# Antibody Fv mutations against an HTH gntR-type domain-containing protein

The target is an HTH gntR-type domain-containing protein from Streptomycetaceae.

Target sequence: MPETPSGPRAPYMDVLDALLDEIKGKQPGDPIPSETVLSQRHGVARMTARRALGILRERGLIETRWGKGSFVAHPAEPGDESERQDG

Starting Fv, numbered sequentially along each chain: VH: QVQLPESGPRLVKPSETLSLTCSVSGESVSNRINEWTWIRQHPGKGLEWIGNILYGFRPIYSPSLKTRLTISIDTSKNQFYLRLNSATAADTAVYYCARYRPPVDDPGSEALIFDVWGQGTTVTVSS VL: DIVMTQSPLSLPVTPGEPASISCRSSQSLLNSNGKSNLDWYLQKPGQSPQLLIYLASNRFSGVPDRFSGSGSGTYFTLKISRVEAEDVGVYYCMQHRQFPLTFGQGTKVEIK

Predicted structure:
Amino acid sequence: MPETPSGPRAPYMDVLDALLDEIKGKQPGDPIPSETVLSQRHGVARMTARRALGILRERGLIETRWGKGSFVAHPAEPGDESERQDG
Amino acid sequence: QVQLPESGPRLVKPSETLSLTCSVSGESVSNRINEWTWIRQHPGKGLEWIGNILYGFRPIYSPSLKTRLTISIDTSKNQFYLRLNSATAADTAVYYCARYRPPVDDPGSEALIFDVWGQGTTVTVSS
Amino acid sequence: DIVMTQSPLSLPVTPGEPASISCRSSQSLLNSNGKSNLDWYLQKPGQSPQLLIYLASNRFSGVPDRFSGSGSGTYFTLKISRVEAEDVGVYYCMQHRQFPLTFGQGTKVEIK
């Protein structure tokens, strides 16, 4: 594959994984970093960050409101994270 | 080469639970580039999406089946499952598992596609 | 739910002739990037579905160039420029603009 990275995975996949980890710690309505922030944070081209965000949007995990940014969209299961907190 | 064979009982009695397994080979079921999907096809009819699961997240279910439906992942066996409670004759179908991911060879695309399908397994719900 | 309606439902063809299948959605499939979230699948007799076209017009890897897709928004067309015997089966359009993901009823293509 021409986009196969010199390392084990394409750069957008690393951004995607990091965003998935971030979303798991958030609630619906919480903000998601912008393309620019992700590009700077991960040292990738802005289009690479945009691809990762687009995949999350197509999965229904985030939504984007024009001029307001992107936000977590997928609701937590009732009793998921809160009822599994044993402490 | 990724393969997704389905398995499970071919005959299920009404009111019992329909349970199917998709065995993933050629990559990890925990790879978060992929969503894992169940799709079914009723006799002589078209395709119906059942649900998607992404490792580490709760599944997204078809609204018509949601109250009876559980999809889950077992990373130690590299499998994902379909469980449909309170089966009726209307659940008789060929069941497919599929991989839902971005196209490998289109780096500019944000699309998600079903690029790999299992061979399908027929389940009959009958007395 | 977005309803996907295919036409025709049955399409007898002569090898070497062109074929055309249409697909209409009850709502626009345009995404924020101006692409339509519409894919085409073929299910050959006795086989699992296989992807032909994604985002209305992109041929999937390994799909012969006699297959082409077009359209945007709510109306889409799959064309086969010269039908071959191996092209028989049921063709499905599918939308992924919103959940639940939904398919058209299928168009059965068969040799006359």

All structures and effects on binding here are a model's predictions, plausible but not measured.

## CDR-H2, CDR-H3 and the VL loops

Trial 1 introduces VH L54P and R58K, and predicted binding is greatly reduced. In the starting design, VH L54 rests against target R59, while VH R58 touches target P75 and E77 and hydrogen-bonds through its backbone to target H74. The variant cannot be placed reliably. Proline may distort CDR-H2, but the two mutations are not separated. The starting design remains the incumbent, the best so far.

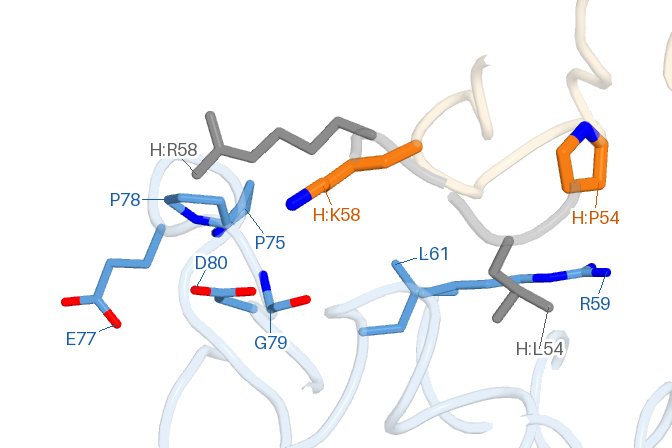
VH L54P and R58K near target R59, L61, P75 and E77, with old side chains gray, new ones orange and target residues blue. Here and below, any dashes link polar atoms that lie close in one sampled model; the text follows the consensus of the predictions, so the two can differ.

Trial 2 pairs VH E110Q with VL N37R, and the modelled interaction gets stronger. VH residue 110 trades contact with target R51 for contact with G54. In CDR-L1, a hydrogen bond to target E58 becomes a salt bridge with added packing, a plausible benefit of placing arginine opposite a carboxylate. The pose also shifts: VH E35 and I60 reach target R84, the VH G56 backbone bonds to target K24, and VH R58 leaves target H74 and P75. Neither mutation can be credited alone, and both are carried forward.

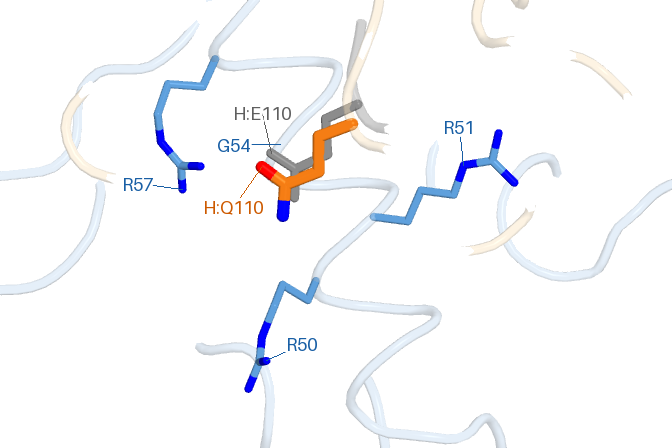
VH E110Q with target R50, R51, G54 and R57.

With VH G108E and VL F99K, trial 3 is more likely to bind, by the model. VH residue 108 only grazes target R51 before and after. VL F99 lies against D86 and G87 in the target's tail, whereas the lysine merely brushes target R59. As the pose moves, VH E35 and I60 release target R84, and VL R97 loses a salt bridge to target D86. These losses do not explain the gain, though they suggest the tail is dispensable. The variant becomes the incumbent.

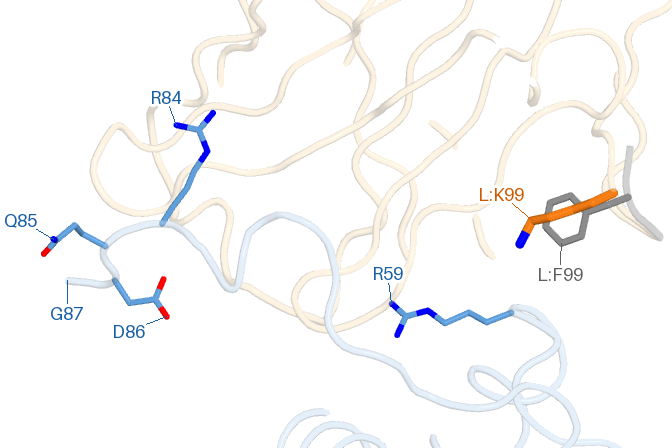
VL F99K with target R59 and tail residues R84 to G87.

Trial 4 makes VH G56S and E108R, which sharply weaken the modelled interaction. VH residue 56 keeps its backbone hydrogen bond to target K24, and residue 108 moves from grazing target R51 to grazing M47 in a shifted pose. The contacts reveal little. Arginine may be repelled near target R51, or the CDR-H2 turn may need glycine's flexibility. Neither mutation is kept.

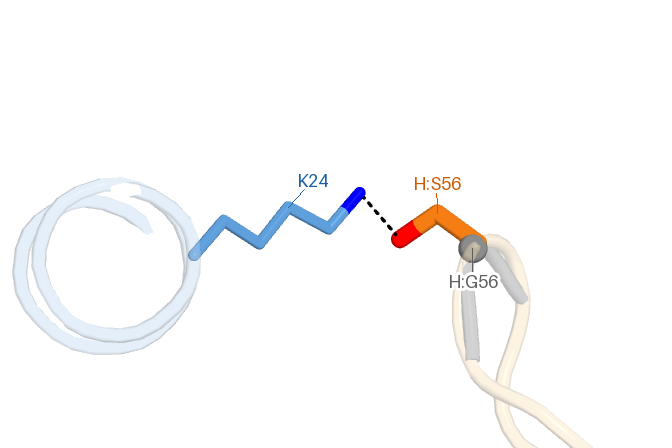
VH G56S beside target K24, with the old binder laid onto the new pose.

## The VH loops along the target helices

In trial 5, VH R32K and S109T reduce predicted binding. VH R32, in CDR-H1, forms salt bridges with target D17 and D21, hydrogen-bonds to the D17 backbone and lies against L20. Lysine retains target D21 and L20 but loses D17, perhaps because it lacks arginine's broad, forked head. VH T109 preserves the backbone bond to target R51, although VH P103 loses its own as the pose shifts. Either mutation could contribute, and the incumbent stands.

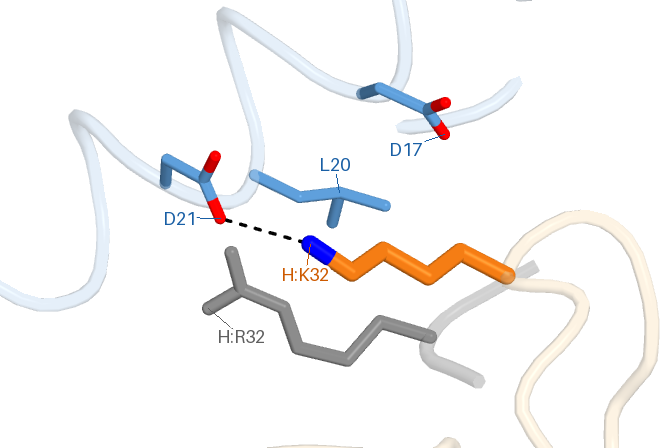
VH R32K with target D17, L20 and D21.

Trial 6, VH G56A with F57M, is less likely to bind, by the model. The local contacts survive: alanine bonds through its backbone to target K24, and methionine covers target L20 and K24 as phenylalanine does. However, the pose changes, and VH P103 and D106 lose their backbone bonds to target R51. Replacing the glycine or the rigid ring may alter how the Fv seats itself. Both mutations are dropped.

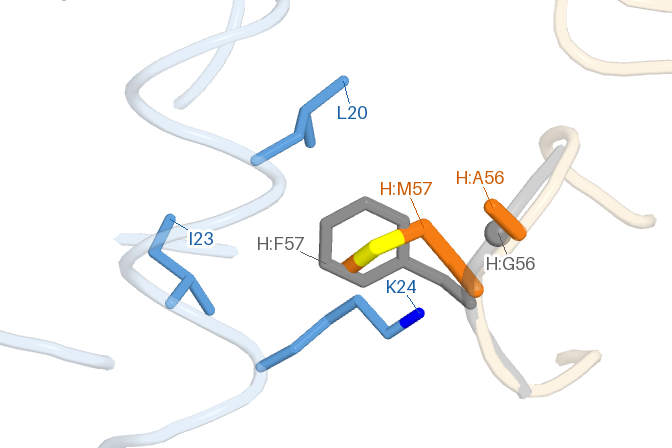
VH G56A and F57M near target L20, I23 and K24, with the old binder laid onto the new pose.

Trial 7 changes only VH R32Y, and predicted binding falls steeply. The model finds no dependable arrangement for the complex. Tyrosine is uncharged and cannot reproduce the salt bridges to target D17 and D21, which probably anchor CDR-H1. The incumbent keeps its arginine.

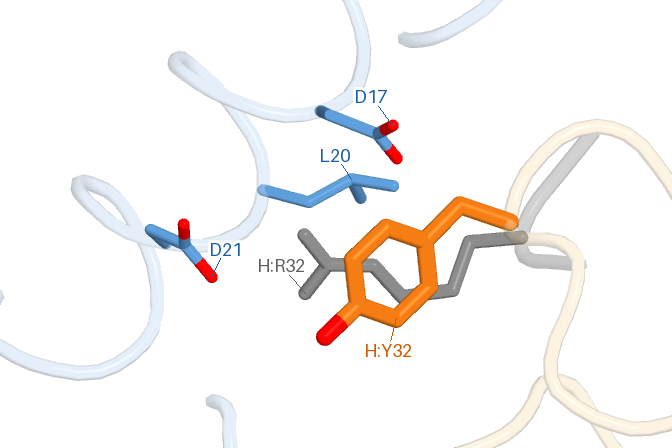
VH R32Y near target D17, L20 and D21, with the variant laid onto the earlier design's pose.

VH S109A and L112I, in trial 8, weaken the modelled interaction. VH I112 keeps leucine's contact with target E58 and adds I55, and VL H96 gains a hydrogen bond to target E58. Against this, VH residues 103, 106 and 109 all lose their backbone bonds to target R51, and VH Q110 leaves target G54. The added packing apparently cannot make up for loosening CDR-H3 from R51. The pair is not retained.

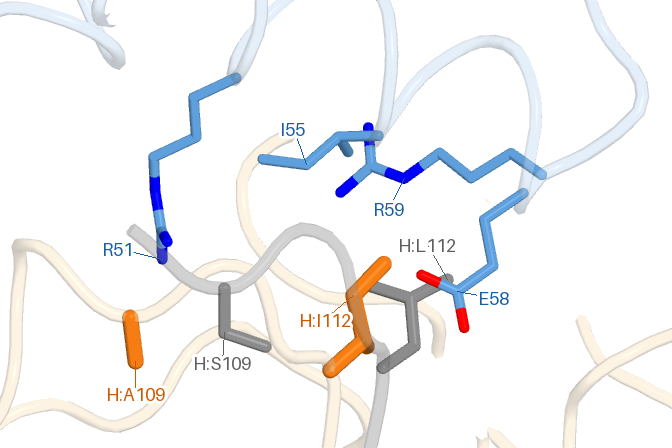
VH S109A and L112I with target R51, I55, E58 and R59.

Trial 9 introduces VH R58P and Q110P, leaving predicted binding essentially unchanged. By now VH residue 58 has no stable target contact, as either arginine or proline. VH P110 gives up glutamine's hydrogen bond to the target R50 backbone, keeps G54 and adds I55, while VL N31 loses a hydrogen bond to target E58. New packing may offset the lost polar contacts. The incumbent is unchanged.

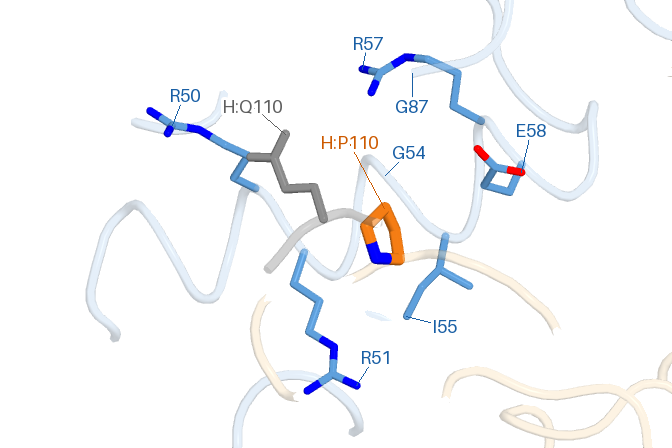
VH Q110P with target R50, R51, G54, I55, R57 and E58.

## CDR-H1 and CDR-L1

Trial 10, VH E35R alone, is far less likely to bind, by the model. VH E35 lies against target R59 and forms a salt bridge with it, whereas the variant has no credible placement. Reversing the charge would set two arginines against each other, a likely reason for the loss. The glutamate stays.

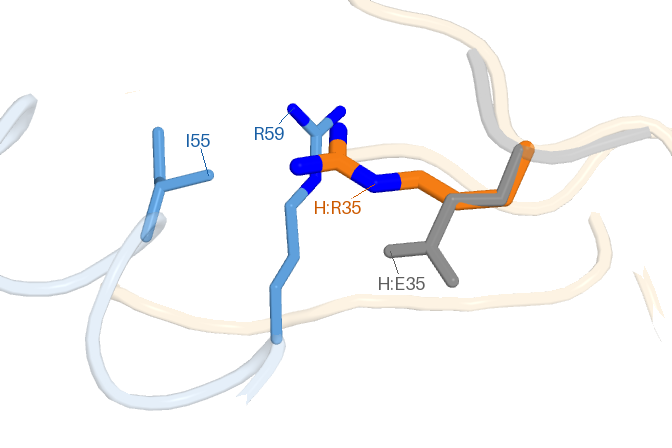
VH E35R near target I55 and R59, with the variant laid onto the earlier design's pose.

Trial 11 makes the single mutation VH I33E, and predicted binding improves. Isoleucine touches target M13 and bonds through its backbone to target R59. Glutamate keeps both contacts and also packs against and hydrogen-bonds to target Y12, while VH V104 leaves target E3 as the pose adjusts. The site seems to suit a side chain with a nonpolar stem and a tip that can accept a bond from the tyrosine hydroxyl. This variant becomes the incumbent.

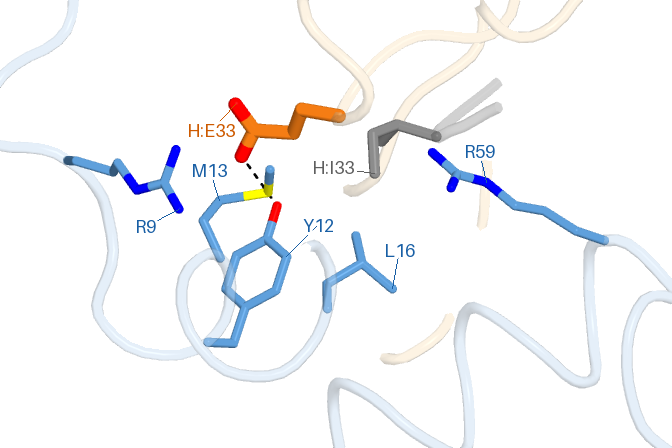
VH I33E with target R9, Y12, M13, L16 and R59.

In trial 12, VH E33L and VL R37N make the modelled interaction much weaker. Leucine still contacts target Y12 and M13 but cannot hydrogen-bond to the tyrosine. The VL reversion turns the salt bridge with target E58 back into a neutral hydrogen bond. VH R32 also loses packing on target D17, and VH L112 on target E58. Both weakened polar links may matter, and neither mutation is adopted.

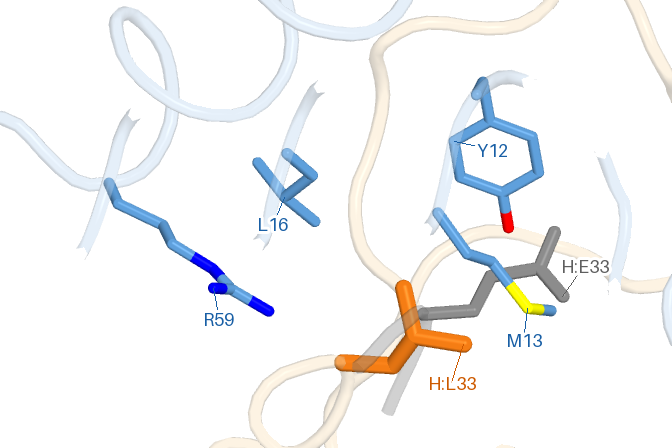
VH E33L with target Y12, M13, L16 and R59.

VL S32R, in trial 13, has no appreciable effect on predicted binding. Serine makes no persistent contact, while arginine reaches the backbone of target T64. A hydrogen bond at the edge of the interface may gain too little to pay for fixing a long, flexible side chain. The incumbent is retained.

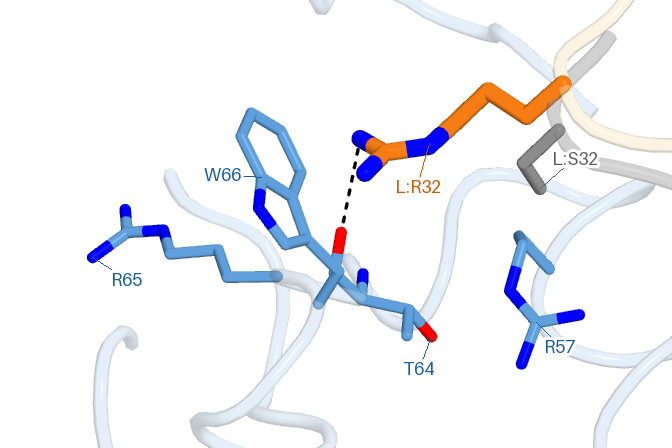
VL S32R with target R57, T64, R65 and W66.

## Around target R59 and neighboring surfaces

Trial 14 combines VH E35S with P102I, and predicted binding is greatly reduced. The model cannot settle on a complex. Serine removes the charge that pairs with target R59, and isoleucine replaces a proline that rests on target I55 and may shape CDR-H3. The result fits the need for an acid suggested by trial 10, although the proline's share is unknown. Both mutations are discarded.

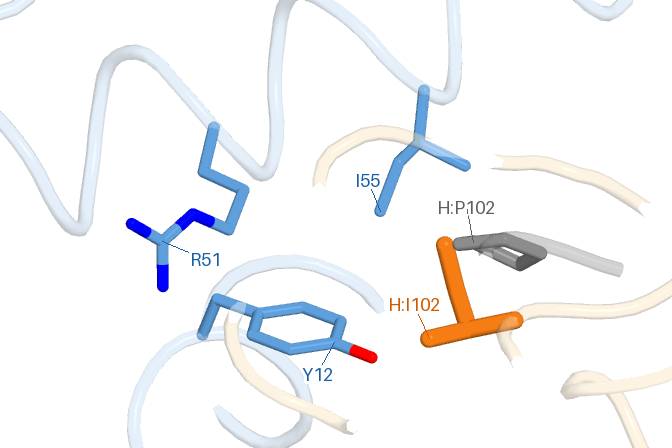
VH P102I with target Y12, R51 and I55.

With VH L54S alone, trial 15 is much less likely to bind, by the model. Leucine lies against target R59, and with serine the placement of the Fv becomes uncertain. A small polar side chain probably fails to cover the arginine's nonpolar stem. The proline in trial 1 may likewise have lacked leucine's reach. The incumbent stands.

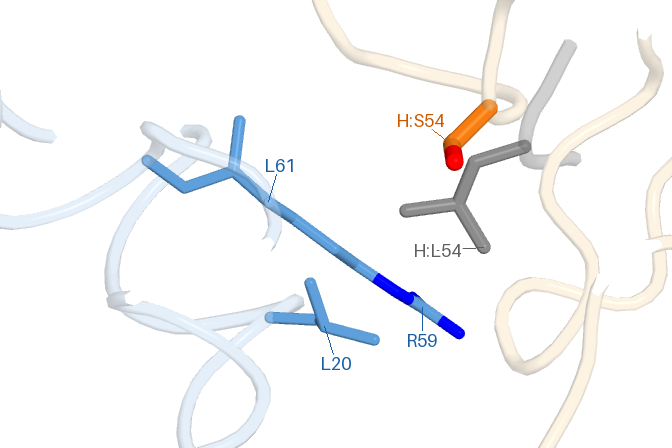
VH L54S with target L20, R59 and L61.

Trial 16 makes VH R32I and VL R37Y, and the modelled interaction weakens drastically. No trustworthy pose emerges. The mutations remove the positive charges facing target D17 and D21 on one side and target E58 on the other. Since losing VH R32 is enough for a large drop in trial 7, this result says little about VL Y37 itself. Neither is kept.

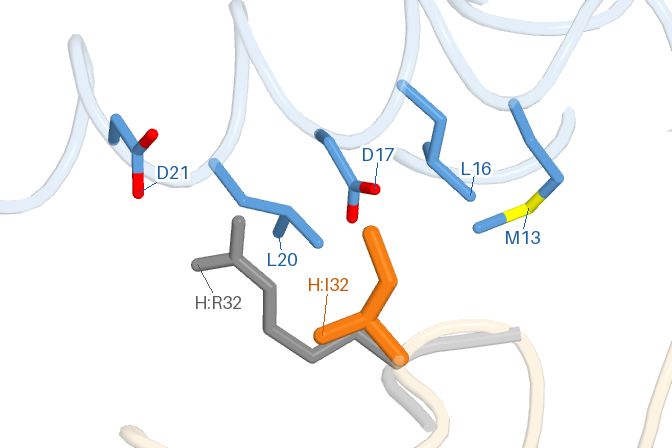
VH R32I near target M13, L16, D17, L20 and D21, with the variant laid onto the earlier design's pose.

In trial 17, VH E33L and L112I strongly reduce predicted binding. VH L33 keeps target M13 and the backbone bond to R59 but loses Y12 altogether. VH I112 adds target R59 to its contact with E58, while VH Q110 loses its bond to the target R50 backbone. The Y12 hydrogen bond is missing here and in trial 12, which supports its importance, although neither trial isolates E33L. The incumbent is not replaced.

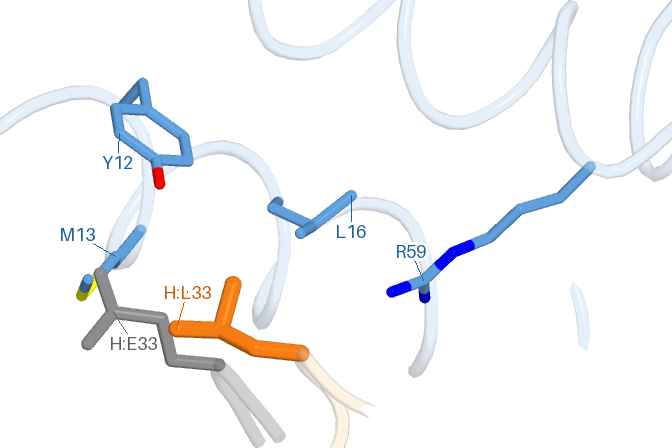
VH E33L with target Y12, M13, L16 and R59.

## The interface as a whole

The best design is that of trial 11, carrying VH I33E, G108E and E110Q with VL N37R and F99K. Its predicted binding is greatly improved over the start, and its interface is modelled with confidence.

Final design: VH: QVQLPESGPRLVKPSETLSLTCSVSGESVSNRENEWTWIRQHPGKGLEWIGNILYGFRPIYSPSLKTRLTISIDTSKNQFYLRLNSATAADTAVYYCARYRPPVDDPESQALIFDVWGQGTTVTVSS VL: DIVMTQSPLSLPVTPGEPASISCRSSQSLLNSNGKSRLDWYLQKPGQSPQLLIYLASNRFSGVPDRFSGSGSGTYFTLKISRVEAEDVGVYYCMQHRQKPLTFGQGTKVEIK

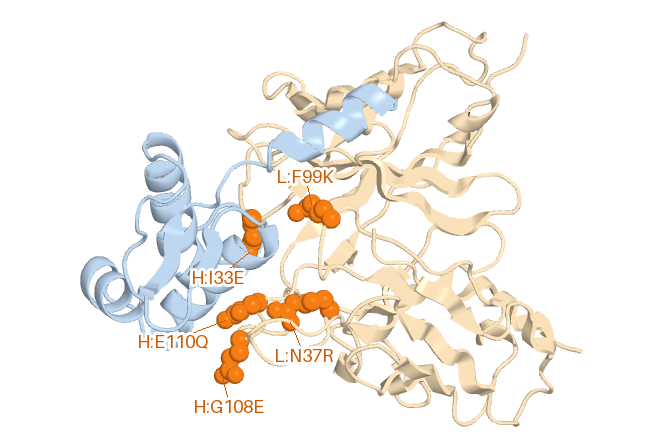
The whole final complex, with the target pale blue, the binder pale orange and side chains that differ from the start as orange spheres.

The predictions favor a binder that surrounds target R59, with glutamate at VH 35 for its charge and leucine at VH 54 for its stem. They favor arginine at VH 32 opposite target D17 and D21, and glutamate at VH 33 to bond with target Y12 while covering M13. On evidence from paired mutations, they also favor arginine at VL 37 opposite target E58, glycine and phenylalanine at VH 56 and 57 beside target L20 and K24, and a CDR-H3 whose backbone holds target R51.

The changes to avoid, by the model, are a positive charge facing target R59, a small side chain at VH 54, an uncharged residue at VH 32, and extra packing gained at the cost of the bonds to target R51 or Y12. Contacts with the target's tail or T64 appear to offer little.